An exposed leucine at the end of a helix marks the site studied here on the YdhG-like domain-containing protein from Shimia. All structures and binding effects are computed predictions, with no experiments behind them.

Target sequence: MPPKYPSDIETTIAGWPEAAKTCFHALRKVIFQTAASNSAVGTLEEVLKWGEPSFLTSQTRSGTTLRISWKPKTPDEIGVFVICRTDMLKQVRALYPEAFRYEGTRAAYLPLSHPIPEEAVAYLAMRAQTYHLETR

Starting nanobody, numbered sequentially along its chain: DVQLQESGGGLVQAGGSLRLSCAASGSISSMMVYGWWRQAPGKEREFVARISSKSKLYLADSVKGRFTISIDSAENTLALQMNRLKPEDTAVYYCFAVDYILYWGQGTQVTVSS

Backbone model:
């Protein structure tokens, strides 16, 4: 079961549409479940980065940051963002070309109107959370 | 380390069939996802098909109804049955397997003559 929202995260998403909050909760659940399934990842830190909900492997430093954001300019989508390597989303796209609307090398968008693609989200989360472990 | 070895490629007439196999070796006996990519000369790699450990599968639109993907878990092999082949299916076909690392093989050539 994912932990309760930190207060600053809760405040930030309170201004989002109900559909975006629903998608955020679902994404958050998969992100925490993925981390829980791999002891090398440890406990995720949930904080705001640039005003946006972010998930960090601060305890172990096993991976890189995932960021989730909803923007008024694209009101029918929610975005999942990676911060570093271009190859991460390229690999996710290679396995799950249908799962996200990929924009550049950093953004994977989902429609608010559909259930999230849990397998693809789990894979993306796993790649991010173990990014610094892949050298072995 | 997991090594992947493709087999079953070759030359076939348009309308014909081929069955590709991918044998996995190493310590990873259950992967999250298995699948196939292909790459024609001068083109980017193209997703063909995937199958997950829960037998959920997805095929690219260009091959739906013609190709079938399957796993033999007892033999630790992945198969791609390719029917009603077209010249545009000509490519090197690569199997891949995923857990925390993406593994992929050396590829096998499939050539479809008109």
């Amino acid at each position: 079961m994912p932990p309760k929202y930190p207060s600053d995260i809760e405040t930030t998403i309170a201004g989002w549409p109900e559909a975006a909050k629903t998608c955020f909760h679902a994404l958050r659940k998969v992100i925490f479940q993925t981390a829980a399934s791999n002891s090398a990842v440890g406990t995720l830190e949930e904080v705001l980065k640039w005003g946006e909900p972010s998930f960090l492997t601060s305890q172990t430093r096993s991976g890189t940051t995932l960021r989730i954001s909803w923007k008024p300019k694209t009101p029918d989508e929610i975005g999942v963002f990676v911060i570093c390597r271009t190859d991460m989303l390229k690999q996710v796209r290679a396995l799950y070309p249908e799962a996200f609307r990929y924009e550049g090398t950093r953004a994977a968008y989902l429609p608010l109107s559909h259930p999230i693609p849990e397998e693809a989200v789990a894979y993306l989360a796993m790649r991010a959370q173990t990014y610094h472990l892949e050298t072995r | 380390d997991v090594q992947l070895q493709e087999s079953g490629g070759g030359l076939v007439q348009a309308g014909g069939s081929l069955r590709l196999s991918c044998a996995a070796s190493g310590s990873i006996s259950s992967m999250m996802v298995y699948g196939w990519w292909r790459q024609a000369p001068g083109k980017e790699r193209e997703f063909v098909a995937r199958i997950s450990s829960k037998s959920k599968l997805y095929l690219a639109d260009s091959v739906k109804g013609r190709f079938t993907i399957s796993i033999d878990s007892a033999e630790n092999t992945l198969a791609l049955q390719m029917n009603r082949l077209k010249p545009e299916d000509t490519a090197v076909y690569y199997c891949f397997a995923v857990d925390y690392i993406l593994y992929w093989g050396q590829g096998t050539q499939v050539t479809v003559s008109s």

That leucine, target Leu95, is ringed by binder Trp37, Phe47, Phe96 and Val98, while binder Arg50 hydrogen-bonds to its backbone. Another target helix presents Glu119, Tyr123 and Met126 to the binder's CDR loops. Each mutant is made from the running best and compared with it, and its substitutions carry forward only if it takes over.

## Ser52Thr

What does Ser52Thr do in CDR2, where serine lies against target Glu119? It is predicted to be harmful. No reliable pose emerges, so crowding by the added methyl group is only a guess.

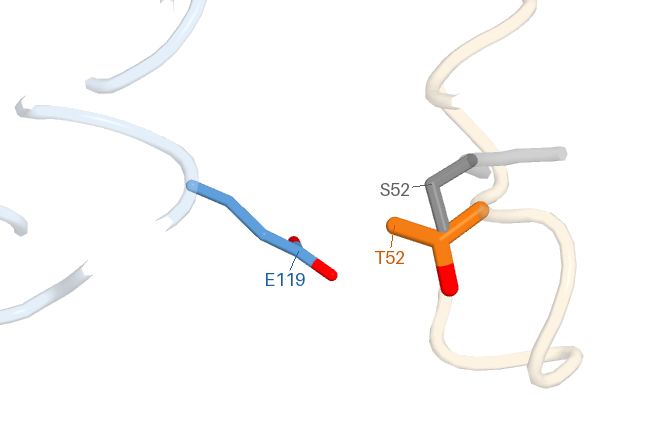
Ser52Thr beside target Glu119, with the old side chain gray, the new one orange and the target blue. Only one of the repeated predictions is pictured each time, with dashes for its possible hydrogen bonds; some don't hold up in repeat predictions, and the text doesn't count them.

## Met32Phe

In CDR1, Met32 touches target Tyr123, so how does Met32Phe fare? Predicted affinity is higher, and this becomes the running best. The ring reaches target Glu119, Ala122, Tyr123 and Met126, and binder Arg50 gains a salt bridge to Glu119. A broad, rigid ring probably covers this helix face better than flexible methionine.

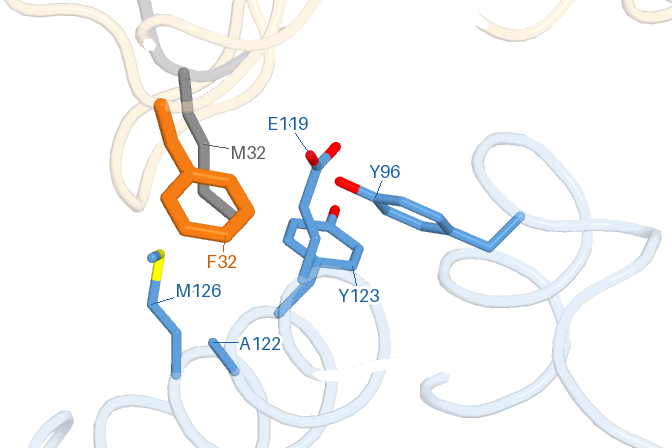
Met32Phe with target Glu119, Ala122, Tyr123 and Met126.

## Phe96Ile/Tyr100Asp

What if Phe96Ile/Tyr100Asp replaces the CDR3 rings resting on target Leu95 and Met126, respectively? Predicted affinity is lower. Asp100 makes a backbone hydrogen bond to target Arg127, but Ile96 only grazes Leu95, and binder Trp37 loses its hydrogen bond to target Ala94. Looser packing may be responsible, though neither substitution is tested alone.

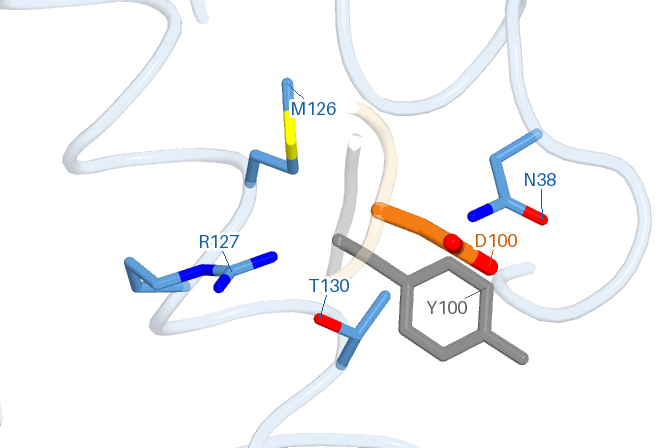
Tyr100Asp with target Asn38, Met126, Arg127 and Thr130.

## Phe32Leu/Tyr100Ser

How does Phe32Leu/Tyr100Ser compare, when both old rings touch target Met126? The pair is predicted to be harmful. Leu32 keeps only target Ala122 and Tyr123, and binder Arg50 and Ser52 lose their bonds to target Glu119. A new hydrogen bond from Ser100 to target Asn38 apparently cannot compensate.

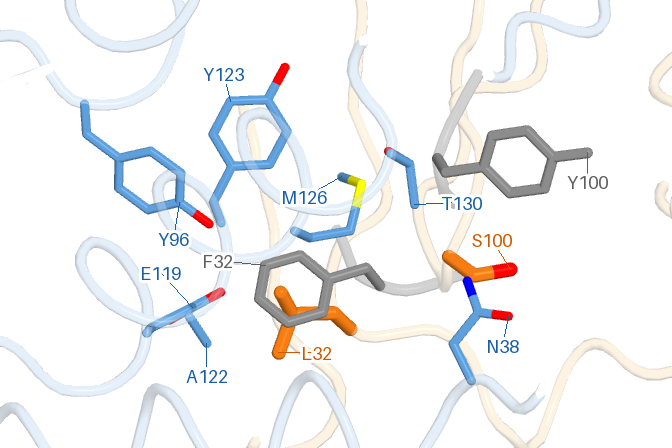
Phe32Leu/Tyr100Ser with target Asn38, Ala122, Tyr123 and Met126.

## Phe32Leu

What about Phe32Leu alone, replacing the ring that spans target Glu119 to Met126? Predicted affinity drops. Leucine merely brushes Glu119, and binder Arg50 loses its salt bridge there, suggesting that hydrophobicity without the ring's shape is insufficient.

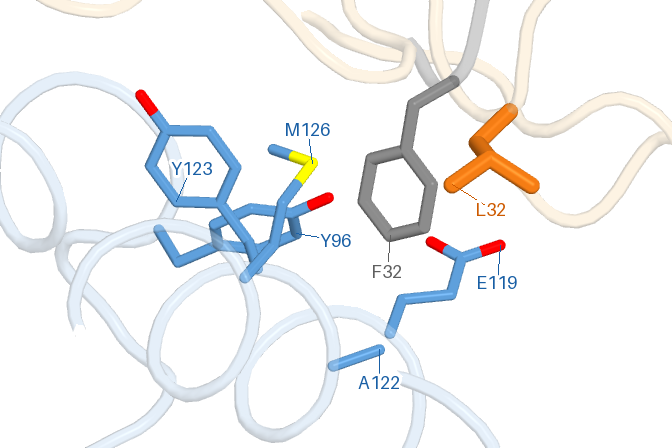
Phe32Leu with target Glu119, Ala122, Tyr123 and Met126.

## Phe32Tyr

What happens when Phe32Tyr adds a hydroxyl to the ring lying on that helix? The substitution is predicted to be harmful. Tyr32 retains only target Met126, and the bridge from binder Arg50 to target Glu119 disappears. A hydroxyl is costly to bury and may displace the ring.

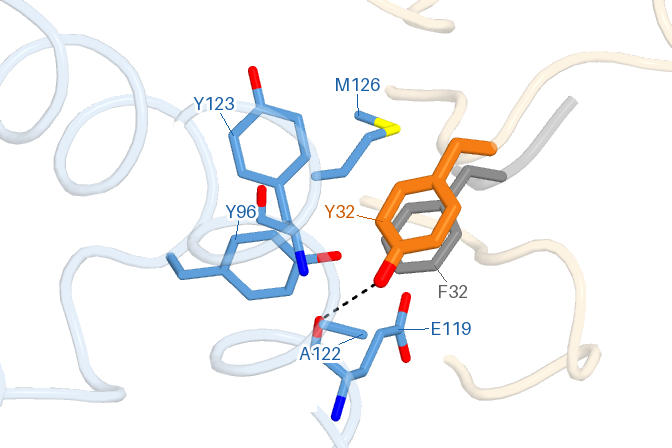
Phe32Tyr with target Glu119, Ala122, Tyr123 and Met126.

## Phe32Tyr/Leu102Tyr

Binder Phe32 covers the helix while Leu102 has no consistent partner, so what comes of Phe32Tyr/Leu102Tyr? Predicted affinity is far lower. Tyr102 may add to the cost of Tyr32, but no dependable pose shows how.

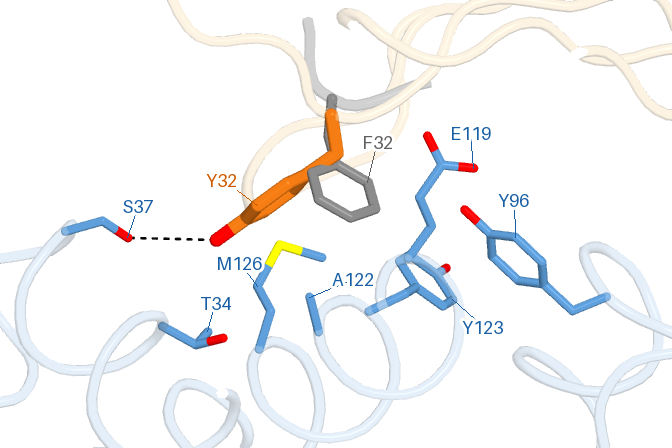
Phe32Tyr with target Thr34, Ser37, Tyr123 and Met126.

## Phe32Leu/Ser52Asp

What does Phe32Leu/Ser52Asp do, given that the ring touches target Glu119 and the serine now hydrogen-bonds to it? It is predicted to be very harmful. The binder cannot be placed with confidence, but repulsion between aspartate and glutamate plausibly compounds the loss of the ring.

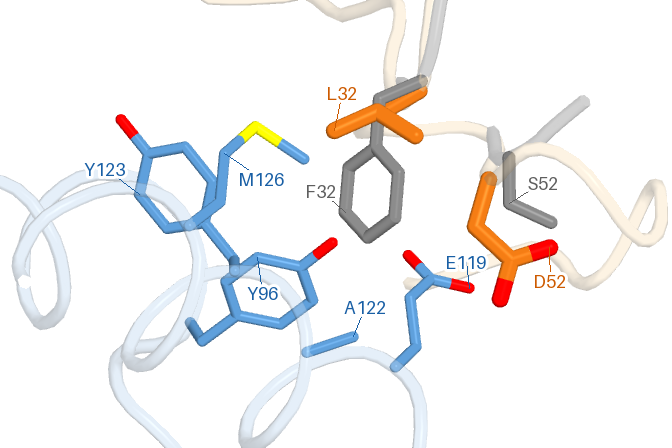
Phe32Leu/Ser52Asp laid onto the earlier pose, with target Glu119 and Tyr123.

## Phe32Ile

How does Phe32Ile suit the ring's seat on target Glu119, Ala122, Tyr123 and Met126? Predicted affinity is lower. Isoleucine hardly reaches Glu119, which loses its bonds to binder Arg50 and Ser52. Like leucine, it probably lacks the necessary reach and flatness.

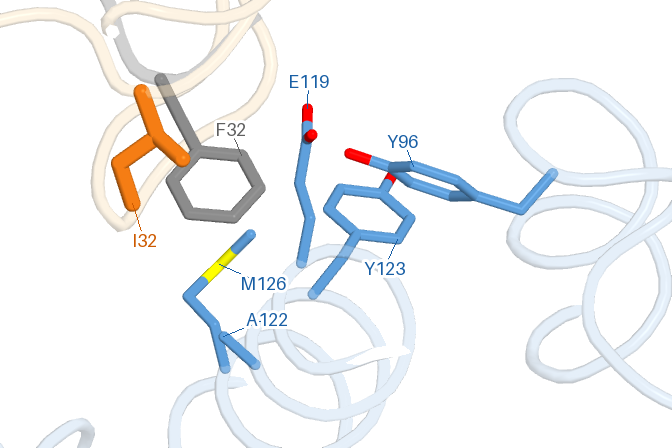
Phe32Ile with target Glu119, Ala122, Tyr123 and Met126.

## Phe32Tyr/Tyr100Ala

What follows when Phe32Tyr/Tyr100Ala alters both rings touching target Met126? The mutant is predicted to be very harmful and yields no trustworthy pose. Trimming position 100 may remove support that matters more once position 32 is disturbed.

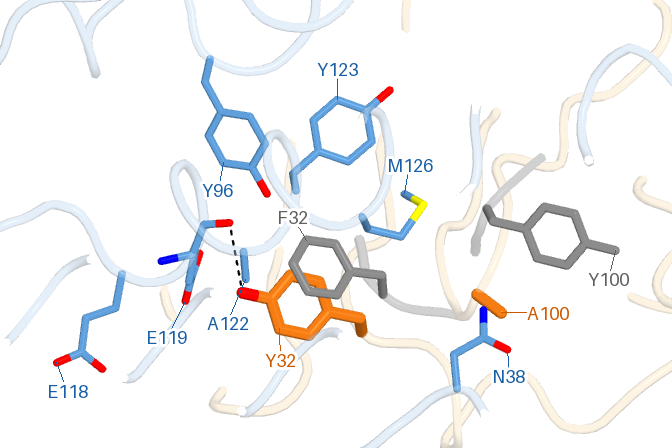
Phe32Tyr/Tyr100Ala with target Asn38, Glu119, Tyr123 and Met126.

## Val98Thr/Tyr100Gly

With binder Val98 on target Tyr123 and binder Tyr100 on target Met126, how does Val98Thr/Tyr100Gly fare? It is predicted to be helpful, and both substitutions join the running best. Thr98 stays on Tyr123, while Gly100 only skims target Met126 and Arg127. These contacts do not explain the gain. Glycine might relax the loop, but neither substitution can be credited alone.

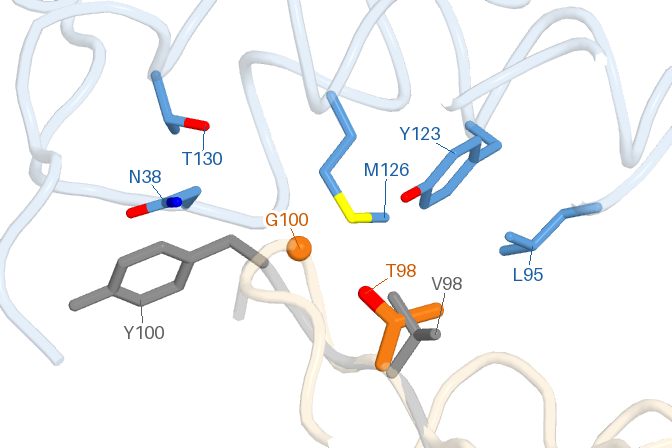
Val98Thr/Tyr100Gly with target Leu95, Tyr123 and Met126.

## Asp99Leu/Ile101Leu

Binder Asp99 grazes target Met126 and binder Ile101 has no lasting contact, so what does Asp99Leu/Ile101Leu change? Predicted affinity is much lower. Leu99 finds no stable partner, and Leu101 meets target Glu134. The contacts leave so large a loss unexplained, though the old residues may help shape CDR3.

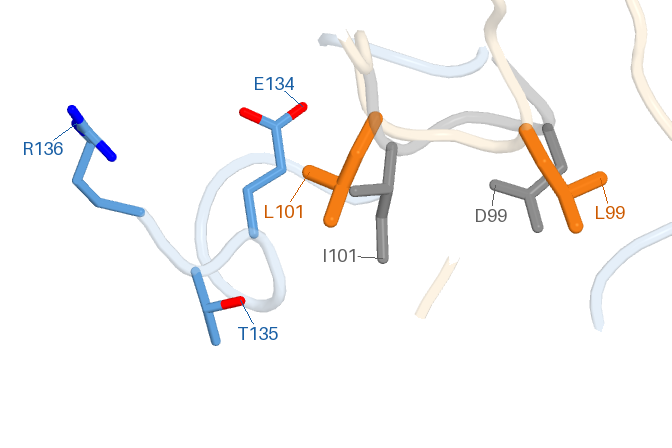
Asp99Leu/Ile101Leu with target Glu134, Thr135 and Arg136.

## Phe32Gly/Ser52Ile

What if Phe32Gly/Ser52Ile replaces the ring on the helix and the serine bonded to target Glu119? Predicted affinity falls sharply, and the pose is uncertain. Glycine has no side chain to pack and isoleucine no hydroxyl to offer, so both may contribute.

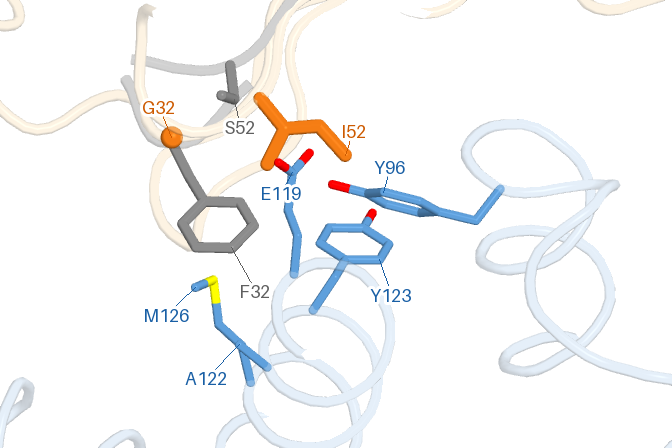
Phe32Gly/Ser52Ile laid onto the earlier pose, with target Glu119, Tyr123 and Met126.

## Phe96Tyr

Binder Phe96 rests on target Leu95, so what is the effect of Phe96Tyr? It is predicted to be very harmful. No convincing pose results, but the hydroxyl may be forced into nonpolar surroundings without a hydrogen-bond partner.

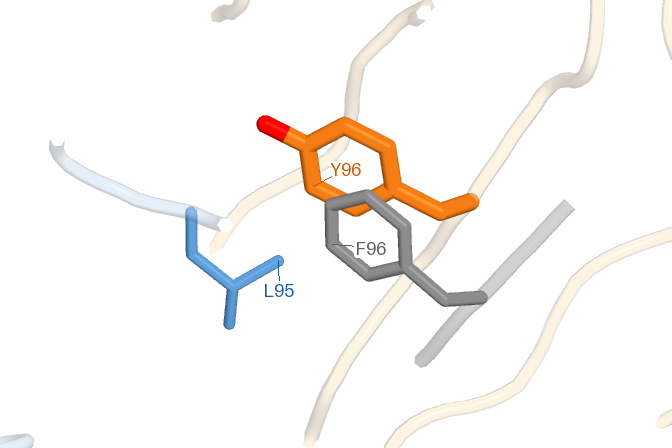
Phe96Tyr beside target Leu95.

## Ser52Thr/Ile101Leu

How does Ser52Thr/Ile101Leu fare, changing the serine bonded to target Glu119 and an isoleucine without a regular partner? Predicted affinity is far lower, with no reliable pose to inspect. Both substitutions appear in earlier mutants predicted to be harmful, so the cost may be shared.

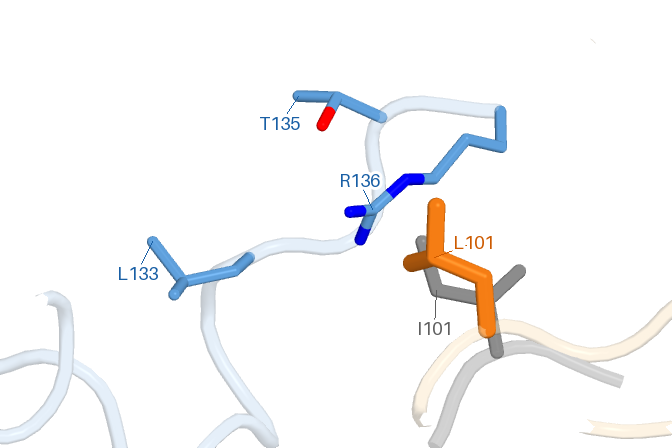
Ile101Leu laid onto the earlier pose, with target Leu133, Thr135 and Arg136.

## Leu102Asp

Binder Leu102 now touches target Leu95, so what does Leu102Asp do? Predicted affinity is higher, making this the running best. Asp102 forms a salt bridge with target Arg127, and binder Val33 and Arg50 settle against Leu95. These gains seem to outweigh the loss of binder Trp37's hydrogen bond to target Ala94 and binder Phe47's contact with target Pro97.

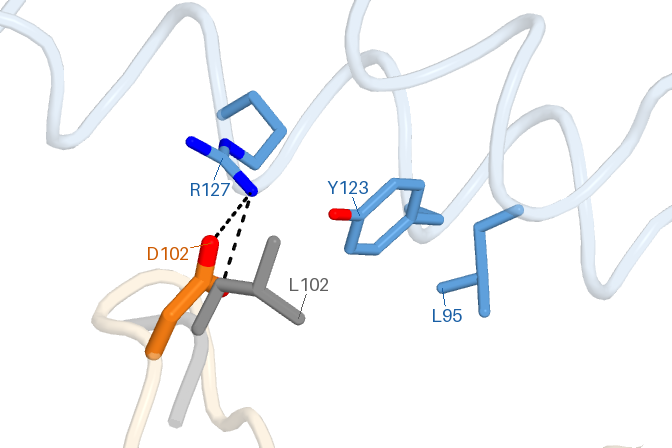
Leu102Asp with target Leu95, Tyr123 and Arg127.

## Val33Ile/Tyr58Leu

What comes of Val33Ile/Tyr58Leu, where the valine touches target Leu95 and the tyrosine target Glu98? The pair is predicted to be helpful and is kept. Ile33 contacts target Leu95, Tyr96 and Tyr123, and Leu58 covers target Leu95 and Pro97. Binder Trp37 leaves Leu95, and binder Arg50 loses its salt bridges to target Glu98 and Glu119. Fuller nonpolar packing probably repays those losses, though each substitution's share is unknown.

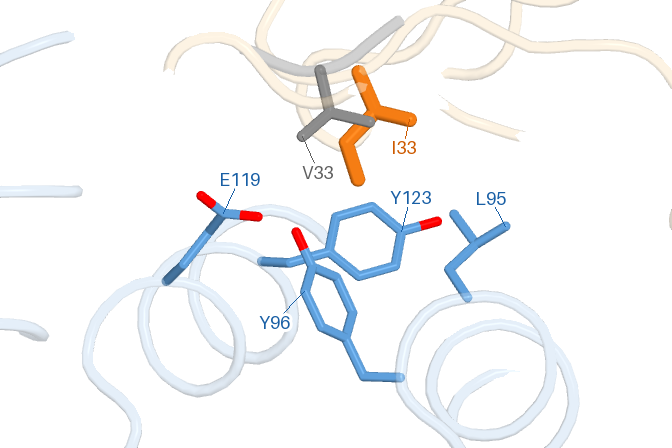
Val33Ile with target Leu95, Tyr96, Glu119 and Tyr123.

## The whole interface

The best design overall carries Met32Phe/Val33Ile/Tyr58Leu/Val98Thr/Tyr100Gly/Leu102Asp. Its predicted affinity is far higher than the starting nanobody's, and its interface is modelled with confidence.

Final sequence: DVQLQESGGGLVQAGGSLRLSCAASGSISSMFIYGWWRQAPGKEREFVARISSKSKLLLADSVKGRFTISIDSAENTLALQMNRLKPEDTAVYYCFATDGIDYWGQGTQVTVSS

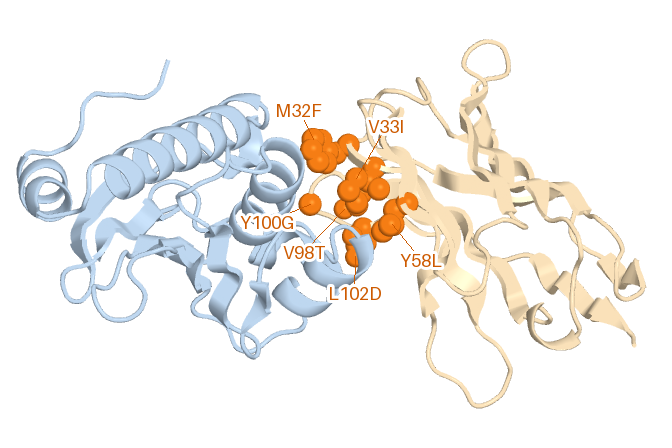
The final complex, with the target pale blue, the binder pale orange and side chains that differ from the start as orange spheres.

What does this target want from a binder? The predictions favor a close, largely nonpolar collar around target Leu95, built from binder Ile33, Phe47, Leu58 and Phe96, with Arg50 bonding to the leucine's backbone and Trp37 on neighboring target Ala94. On the other helix, they favor binder Phe32 lying across target Glu119, Ala122, Tyr123 and Met126. Polar partners complete the fit: a small hydrogen-bonding serine at binder position 52 for target Glu119, and an aspartate at 102 for target Arg127. In CDR3, Thr98 and Gly100 are favored as a pair, alongside the original Asp99 and Ile101, the latter ending up against target Thr130 and Leu133.

The predictions argue against aliphatic replacements or an added hydroxyl at either binder Phe32 or Phe96, and against larger side chains at position 52, although some of that evidence comes from paired substitutions.